Q: The target is a nonstructural protein from unclassified Microviridae, possibly a single domain of it.

Target sequence: MTRYILYLEFPREMYLDSPSKMRKMFLDFTEYVRLFFINRNFYSFSIDYVRELILVDVNSSRYDEANSLLDELEDSLSTTKFESFYSIF

Starting binder: MLKEFPFRIVDPDTLDSVYYALVADDDGNVVHKELPSADSTMSLNMVIDRLQALGVTKESVLKVVDPIAKDNPLVKRPRRNVIRIYKRRQQ

Backbone model:
Amino acid sequence: MTRYILYLEFPREMYLDSPSKMRKMFLDFTEYVRLFFINRNFYSFSIDYVRELILVDVNSSRYDEANSLLDELEDSLSTTKFESFYSIF
Amino acid sequence: MLKEFPFRIVDPDTLDSVYYALVADDDGNVVHKELPSADSTMSLNMVIDRLQALGVTKESVLKVVDPIAKDNPLVKRPRRNVIRIYKRRQQ
């Protein structure tokens, strides 16, 4: 089983005006990623709303599919407001 | 003058954050250090961009970051993040 973790990071000089705006940015990010996955019939993900993480859990038989999807997702994210702020490990 | 670029890695088993900084000197050398905590962190994309603006090559950054992501004792399975990092190097 392989896990990928997607999340946002904001350096202090780019800090949004309020915690609610940062939370909204996370919620917008999760909605974007969720729709991206669902539109491609990928459902092996969950959202940790407390830690603000997106968890992608993949067994070895689907590893290549997941990597290709995450590569495509990163290409898609490069044209969004999330471009500078996301991390995937 | 040393410049520090803090970032975090999330342990996939515990979901806890482990904090690091990449540290660049005036000669373009990059090392890492583990931090006990950080007030602010940045995404890997931003770390790479900031170091490249200082003249540090993507290859030098990835040589420091890849061992952290791959050989970190908190990361207990094979990682494919290397592919995504190398993809960004070529863009």
């Amino acid at each position: 089983m392989t896990r990928y973790i997607l999340y946002l990071e904001f350096p202090r000089e780019m800090y949004l005006d309020s915690p609610s705006k940062m939370r909204k940015m996370f919620l917008d990010f999760t909605e974007y990623v969720r729709l991206f996955f669902i539109n491609r019939n990928f459902y092996s993900f969950s959202i940790d709303y407390v830690r603000e993480l997106i968890l992608v859990d993949v067994n070895s038989s689907r590893y290549d599919e997941a990597n290709s999807l995450l590569d495509e997702l990163e290409d898609s994210l490069s044209t969004t407001k999330f471009e500078s702020f996301y991390s995937i490990f | 003058m040393l410049k520090e670029f803090p970032f975090r890695i999330v342990d996939p088993d515990t979901l806890d954050s482990v904090y690091y900084a990449l540290v660049a000197d005036d000669d373009g050398n990059v090392v890492h250090k583990e931090l006990p905590s950080a007030d602010s962190t940045m995404s890997l994309n931003m770390v790479i961009d900031r170091l490249q603006a200082l003249g540090v090559t993507k290859e030098s950054v990835l040589k420091v970051v890849d061992p952290i992501a791959k050989d970190n004792p908190l990361v207990k399975r094979p990682r494919r993040n290397v592919i995504r990092i190398y993809k960004r190097r070529q863009q």

A: Nothing here is measured; all structures and outcomes are computed predictions.

Q: For the first trial, evaluate the effect of L44G on the binder's affinity.

A: Predicted affinity decreases. L44, in the binder's first helix, rests against target F89. Glycine gives up that contact for a backbone hydrogen bond to target S87, and binder S40 loses its bond to the backbone of target R12. The new bond seems a poor substitute for hydrophobic packing.

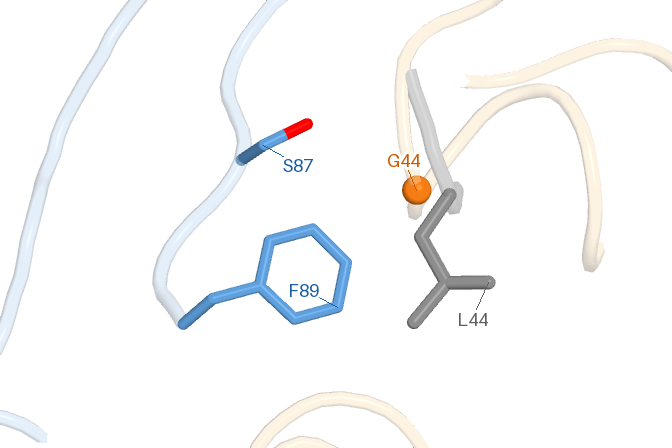
L44G beside target S87 and F89, with the old side chain gray, the new one orange and target residues blue. These views use one predicted model apiece and draw its polar contacts as dashes; the text follows the consensus of the predictions, so the two can differ.

Q: Say whether V10G raises binding.

A: It doesn't; predicted binding falls sharply. V10, on the binder's first strand, nestles against target I5, Y7 and L53. With glycine the binder cannot be placed reliably, probably because nothing is left to cover this hydrophobic patch.

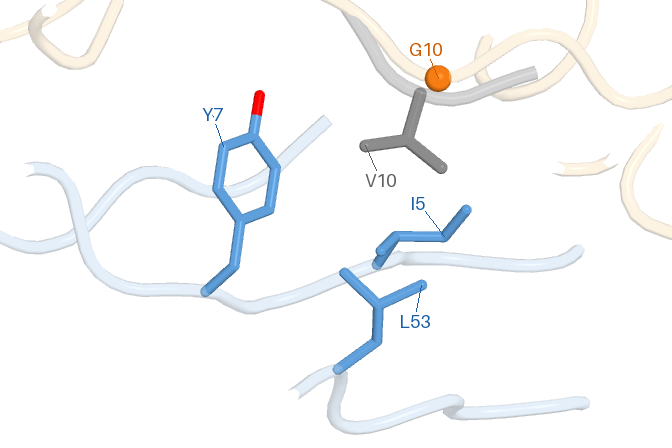
V10G laid onto the earlier pose, with target I5, Y7 and L53.

Q: Could P78L give the binder a tighter hold?

A: Yes, a far tighter predicted hold, and this becomes the running best. P78, in the binder's third helix, has no steady contact, whereas leucine reaches target F89. Binder P12 and K76 gain contacts with target I5 and T2 respectively, and binder N81 bonds to the backbone of target I88. Besides adding hydrophobic surface, replacing proline may steady the helix.

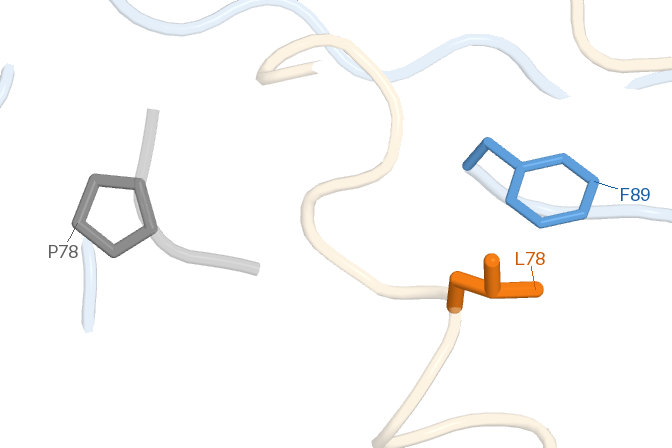
P78L near target F89, with the old binder laid onto the new pose.

Q: Would S43M disrupt binding?

A: Yes, severely, in the prediction. Binder S43, in a loop, hydrogen-bonds to the backbone of target S84 and lies against target F85. The variant has no dependable pose. Methionine lacks the hydroxyl and may be too long for this spot.

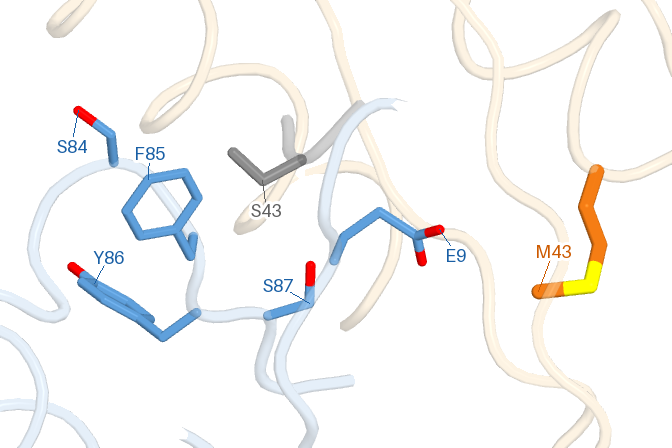
S43M laid onto the earlier pose, with target E9 and S84 through S87.

Q: What happens when the binder carries M1G?

A: Predicted binding stays level, and the change is not kept. Neither residue at the binder's tip touches the target steadily. A salt bridge from binder R88 to target E74 disappears at no evident cost.

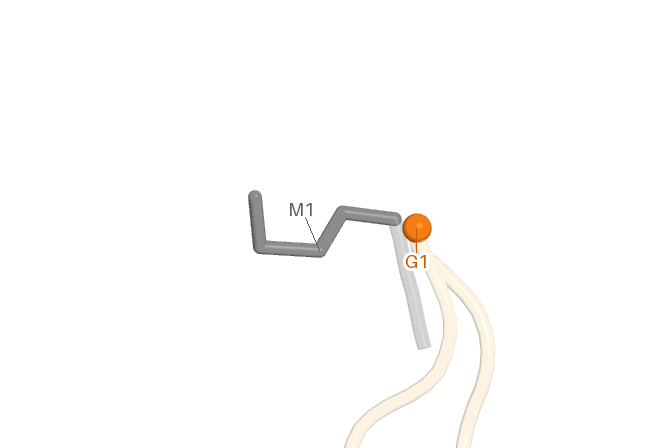
M1G, with no target residue close enough to draw.

Q: With R77F, would you call the binder stronger or weaker?

A: Weaker, as modelled. R77, in the binder's third helix, lies against target Y4, L70 and F89, hydrogen-bonds to target N67 and forms salt bridges with target D71 and E74. Phenylalanine keeps only the F89 contact, while binder L78 loses its own. An uncharged ring apparently cannot replace arginine's polar interactions.

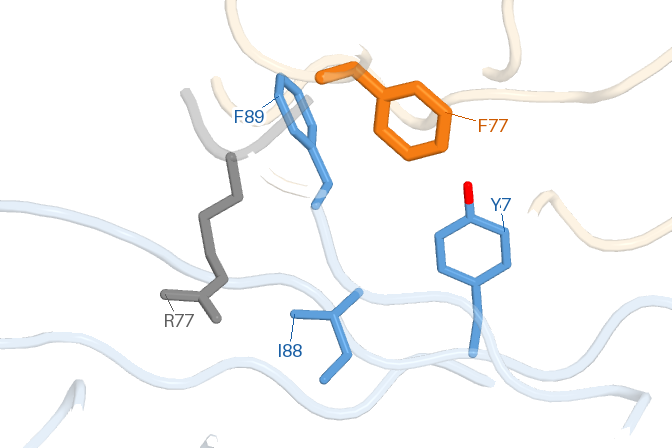
R77F near target Y7, I88 and F89, with the old binder laid onto the new pose.

Q: Evaluate the effect of N81R on affinity.

A: Computed affinity increases, so N81R joins P78L in the running best. At this third-helix position, arginine keeps asparagine's hydrogen bond to the backbone of target I88, and adds a salt bridge to target E74 and packing against target I88 and F89. Its long stem and charged tip seem to suit a hydrophobic patch with an acidic edge. Binder R77 also gains bonds to the backbone of target R3 and F89, though binder P12 loses its backbone bond to that R3.

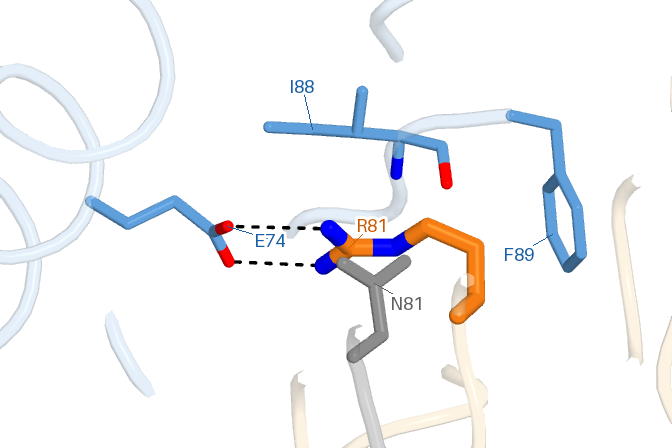
N81R with target E74, I88 and F89.

Q: Say whether Y86F in the binder raises binding.

A: It doesn't; it lowers predicted binding. Neither ring at this third-helix position makes steady target contact. Nearby, binder R88 loses its bond to the backbone of target E74 and its packing against target D75, but the contacts don't show why the hydroxyl matters.

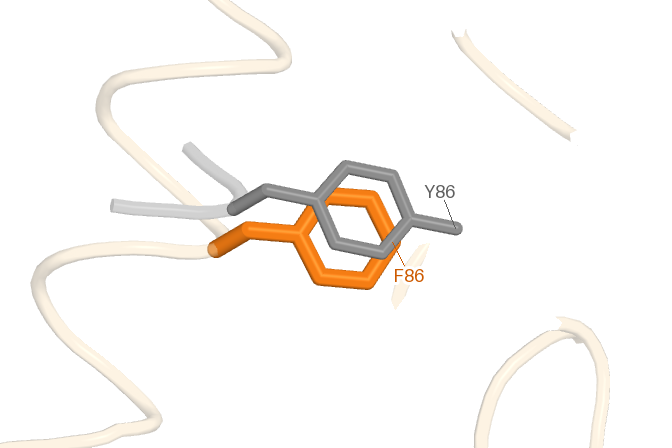
Binder Y86F, with no target residue close enough to draw.

Q: Could R77Q tighten the hold?

A: No, the modelled hold is far looser. In the running best, binder R77 bonds to the backbone of target R3 and F89 and leans on the latter. Glutamine touches target Y4 and F89 but makes neither bond, and binder R81 and R88 lose their bonds to the target backbone too. A shorter, neutral polar group appears insufficient.

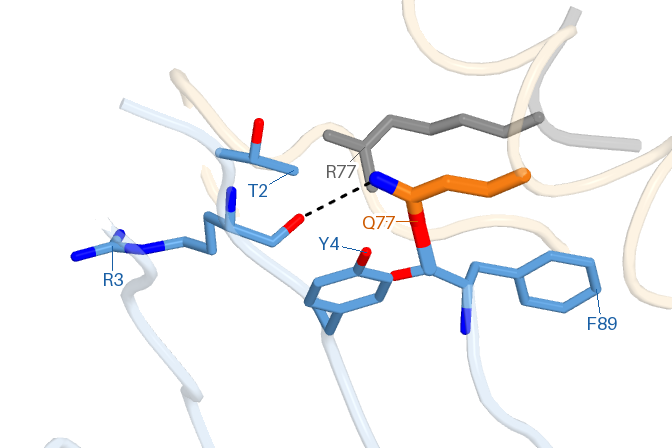
R77Q with target T2, R3, Y4 and F89.

Q: Would R77L disrupt binding?

A: Yes, binding is predicted to suffer. Leucine only grazes target F89, and its side chain cannot donate arginine's hydrogen bonds to the target backbone, which likely explains the loss.

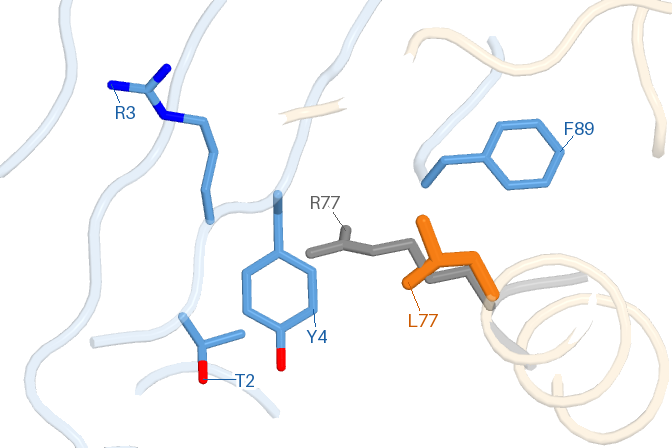
R77L with target T2, R3, Y4 and F89.

Q: What happens to binding with M46R?

A: It is expected to stay level, and the running best stands. M46, in the binder's first helix, just brushes target S84. Arginine sits against it more fully, while binder N45 loses its bond to the backbone of target E83, so the effects may cancel.

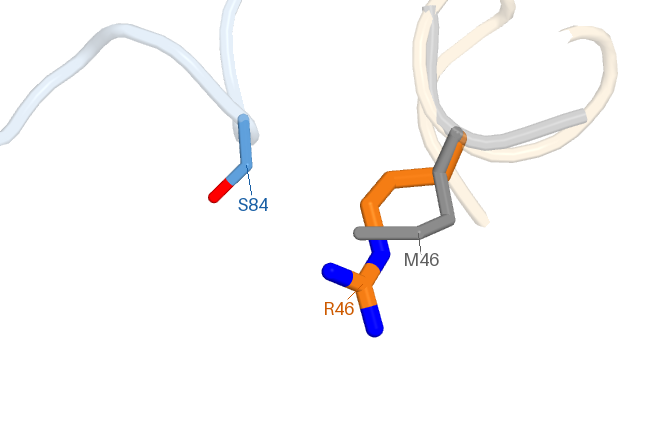
M46R beside target S84.

Q: Would I9F make a stronger or weaker binder?

A: Weaker, by prediction. Both side chains reach target F89 from the binder's first strand. Some contacts appear elsewhere, but binder L15 parts from target L55, and binder N45 and R77 lose bonds to the backbone of target Y86 and R3 respectively. The larger ring may shift the surrounding fit.

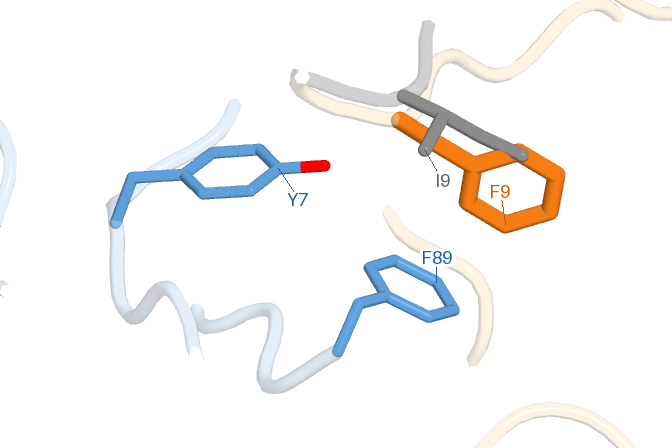
I9F with target Y7 and F89.

Q: Evaluate the effect of F7W on affinity.

A: Predicted affinity decreases greatly. F7, on the binder's first strand, has no lasting target contact, while tryptophan reaches target F89. However, binder L44 loses that same residue, and binder R77 and R81 lose bonds to the backbone of target R3 and I88 respectively. Tryptophan may be crowding an already occupied site.

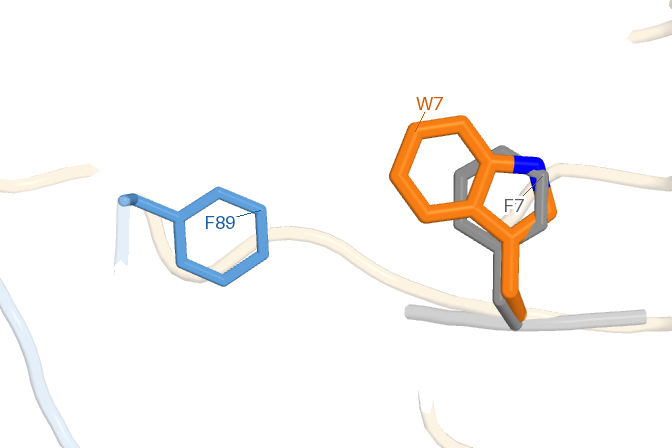
F7W beside target F89.

Q: Say whether R84M raises binding.

A: It doesn't; computed binding drops. R84, in the binder's third helix, lies against target D71 and forms a salt bridge with it. Methionine hardly reaches that aspartate, suggesting that positive charge matters here.

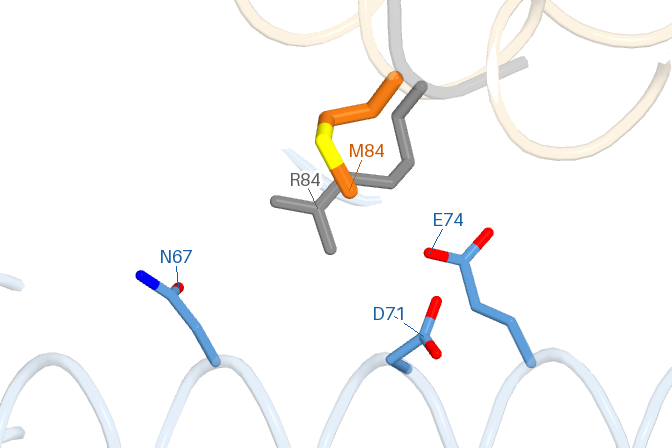
R84M with target N67, D71 and E74.

Q: Could M42L give a tighter hold?

A: No, the predicted hold stays similar, and the change is set aside. Both side chains in this binder loop only skim target E9. Binder T41 stops packing against that glutamate, with little apparent consequence.

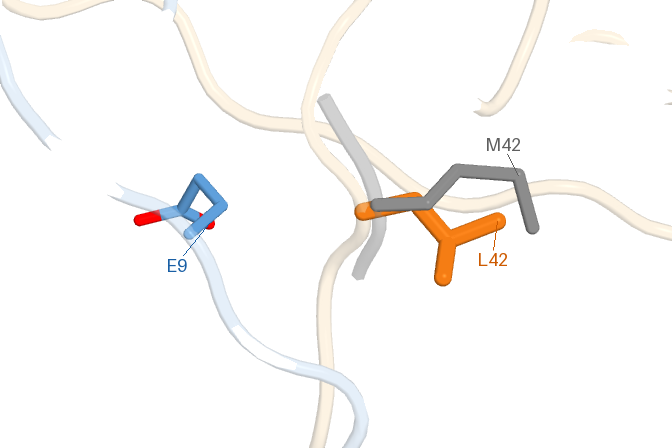
M42L beside target E9.

Q: Would R77I disrupt binding?

A: Yes, modelled binding is badly disrupted. Isoleucine contacts target Y4 and F89 but lacks arginine's bonds to the backbone of target R3 and F89. Like phenylalanine, glutamine and leucine, it has no long, positively charged side chain, a plausible shared cause. The contacts don't settle why the penalties differ in size.

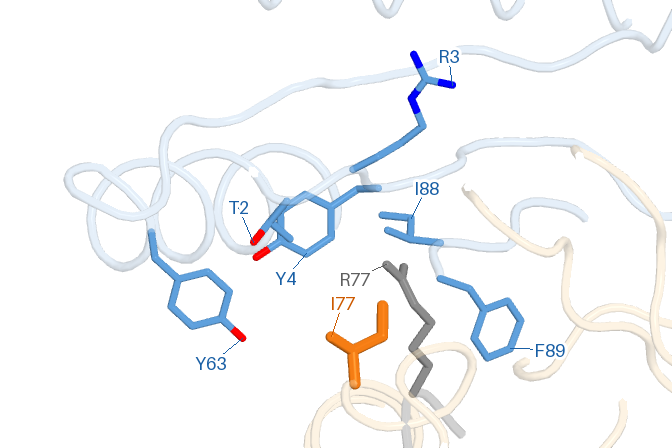
R77I with target T2, R3, Y4, Y63, I88 and F89.

Q: What happens when the binder carries L15W?

A: Predicted binding deteriorates sharply. On the binder's second strand, leucine and tryptophan both lie against target R51, L53 and L55, so the contacts don't explain the result. The bulky ring may simply fit less well.

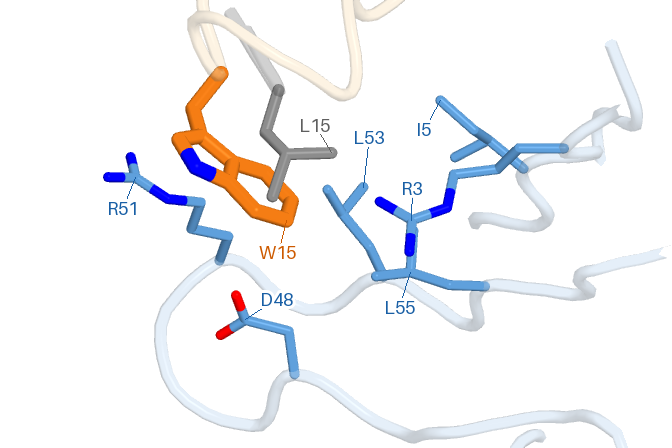
L15W with target R3, I5, D48, R51, L53 and L55.

Q: Which design is best overall?

A: The one carrying P78L and N81R, which has a confidently modelled interface and is predicted to bind far better than the start.

Final binder: MLKEFPFRIVDPDTLDSVYYALVADDDGNVVHKELPSADSTMSLNMVIDRLQALGVTKESVLKVVDPIAKDNPLVKRLRRRVIRIYKRRQQ

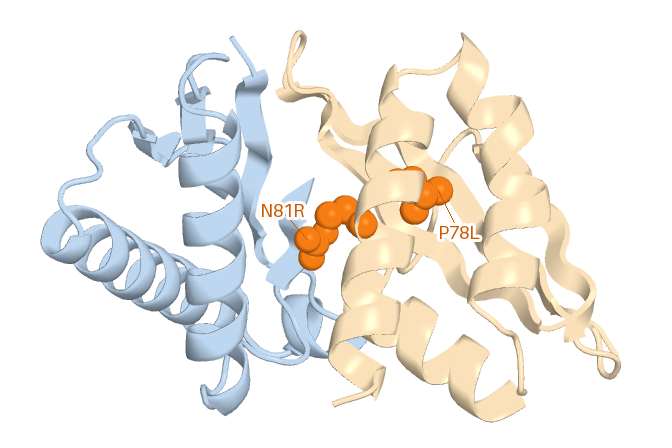
The final complex, with the target pale blue, the binder pale orange and the changed side chains, L78 and R81, as orange spheres.

Q: What does this target want from a binder?

A: The predictions favor medium-sized aliphatic side chains on its hydrophobic surfaces. Binder I9, L44 and L78 gather around target F89, binder V10 covers target I5, Y7 and L53, and binder L15 meets target R51, L53 and L55.

They also favor arginines along the binder's third helix: R77 to reach the target backbone, and R81 and R84 to pair with target E74 and D71 respectively. Binder S43 appears to need a small hydrogen-bonding side chain. Binder R8 and R88 form salt bridges with target E9 and D75 respectively, though no trial tests them.

The predictions argue against glycine at binder positions 10 and 44, bulkier residues at 7, 9, 15 and 43, proline at 78, uncharged replacements at 77 and 84, and removing the hydroxyl of binder Y86. An added contact seems to help only when the surrounding interface largely survives it.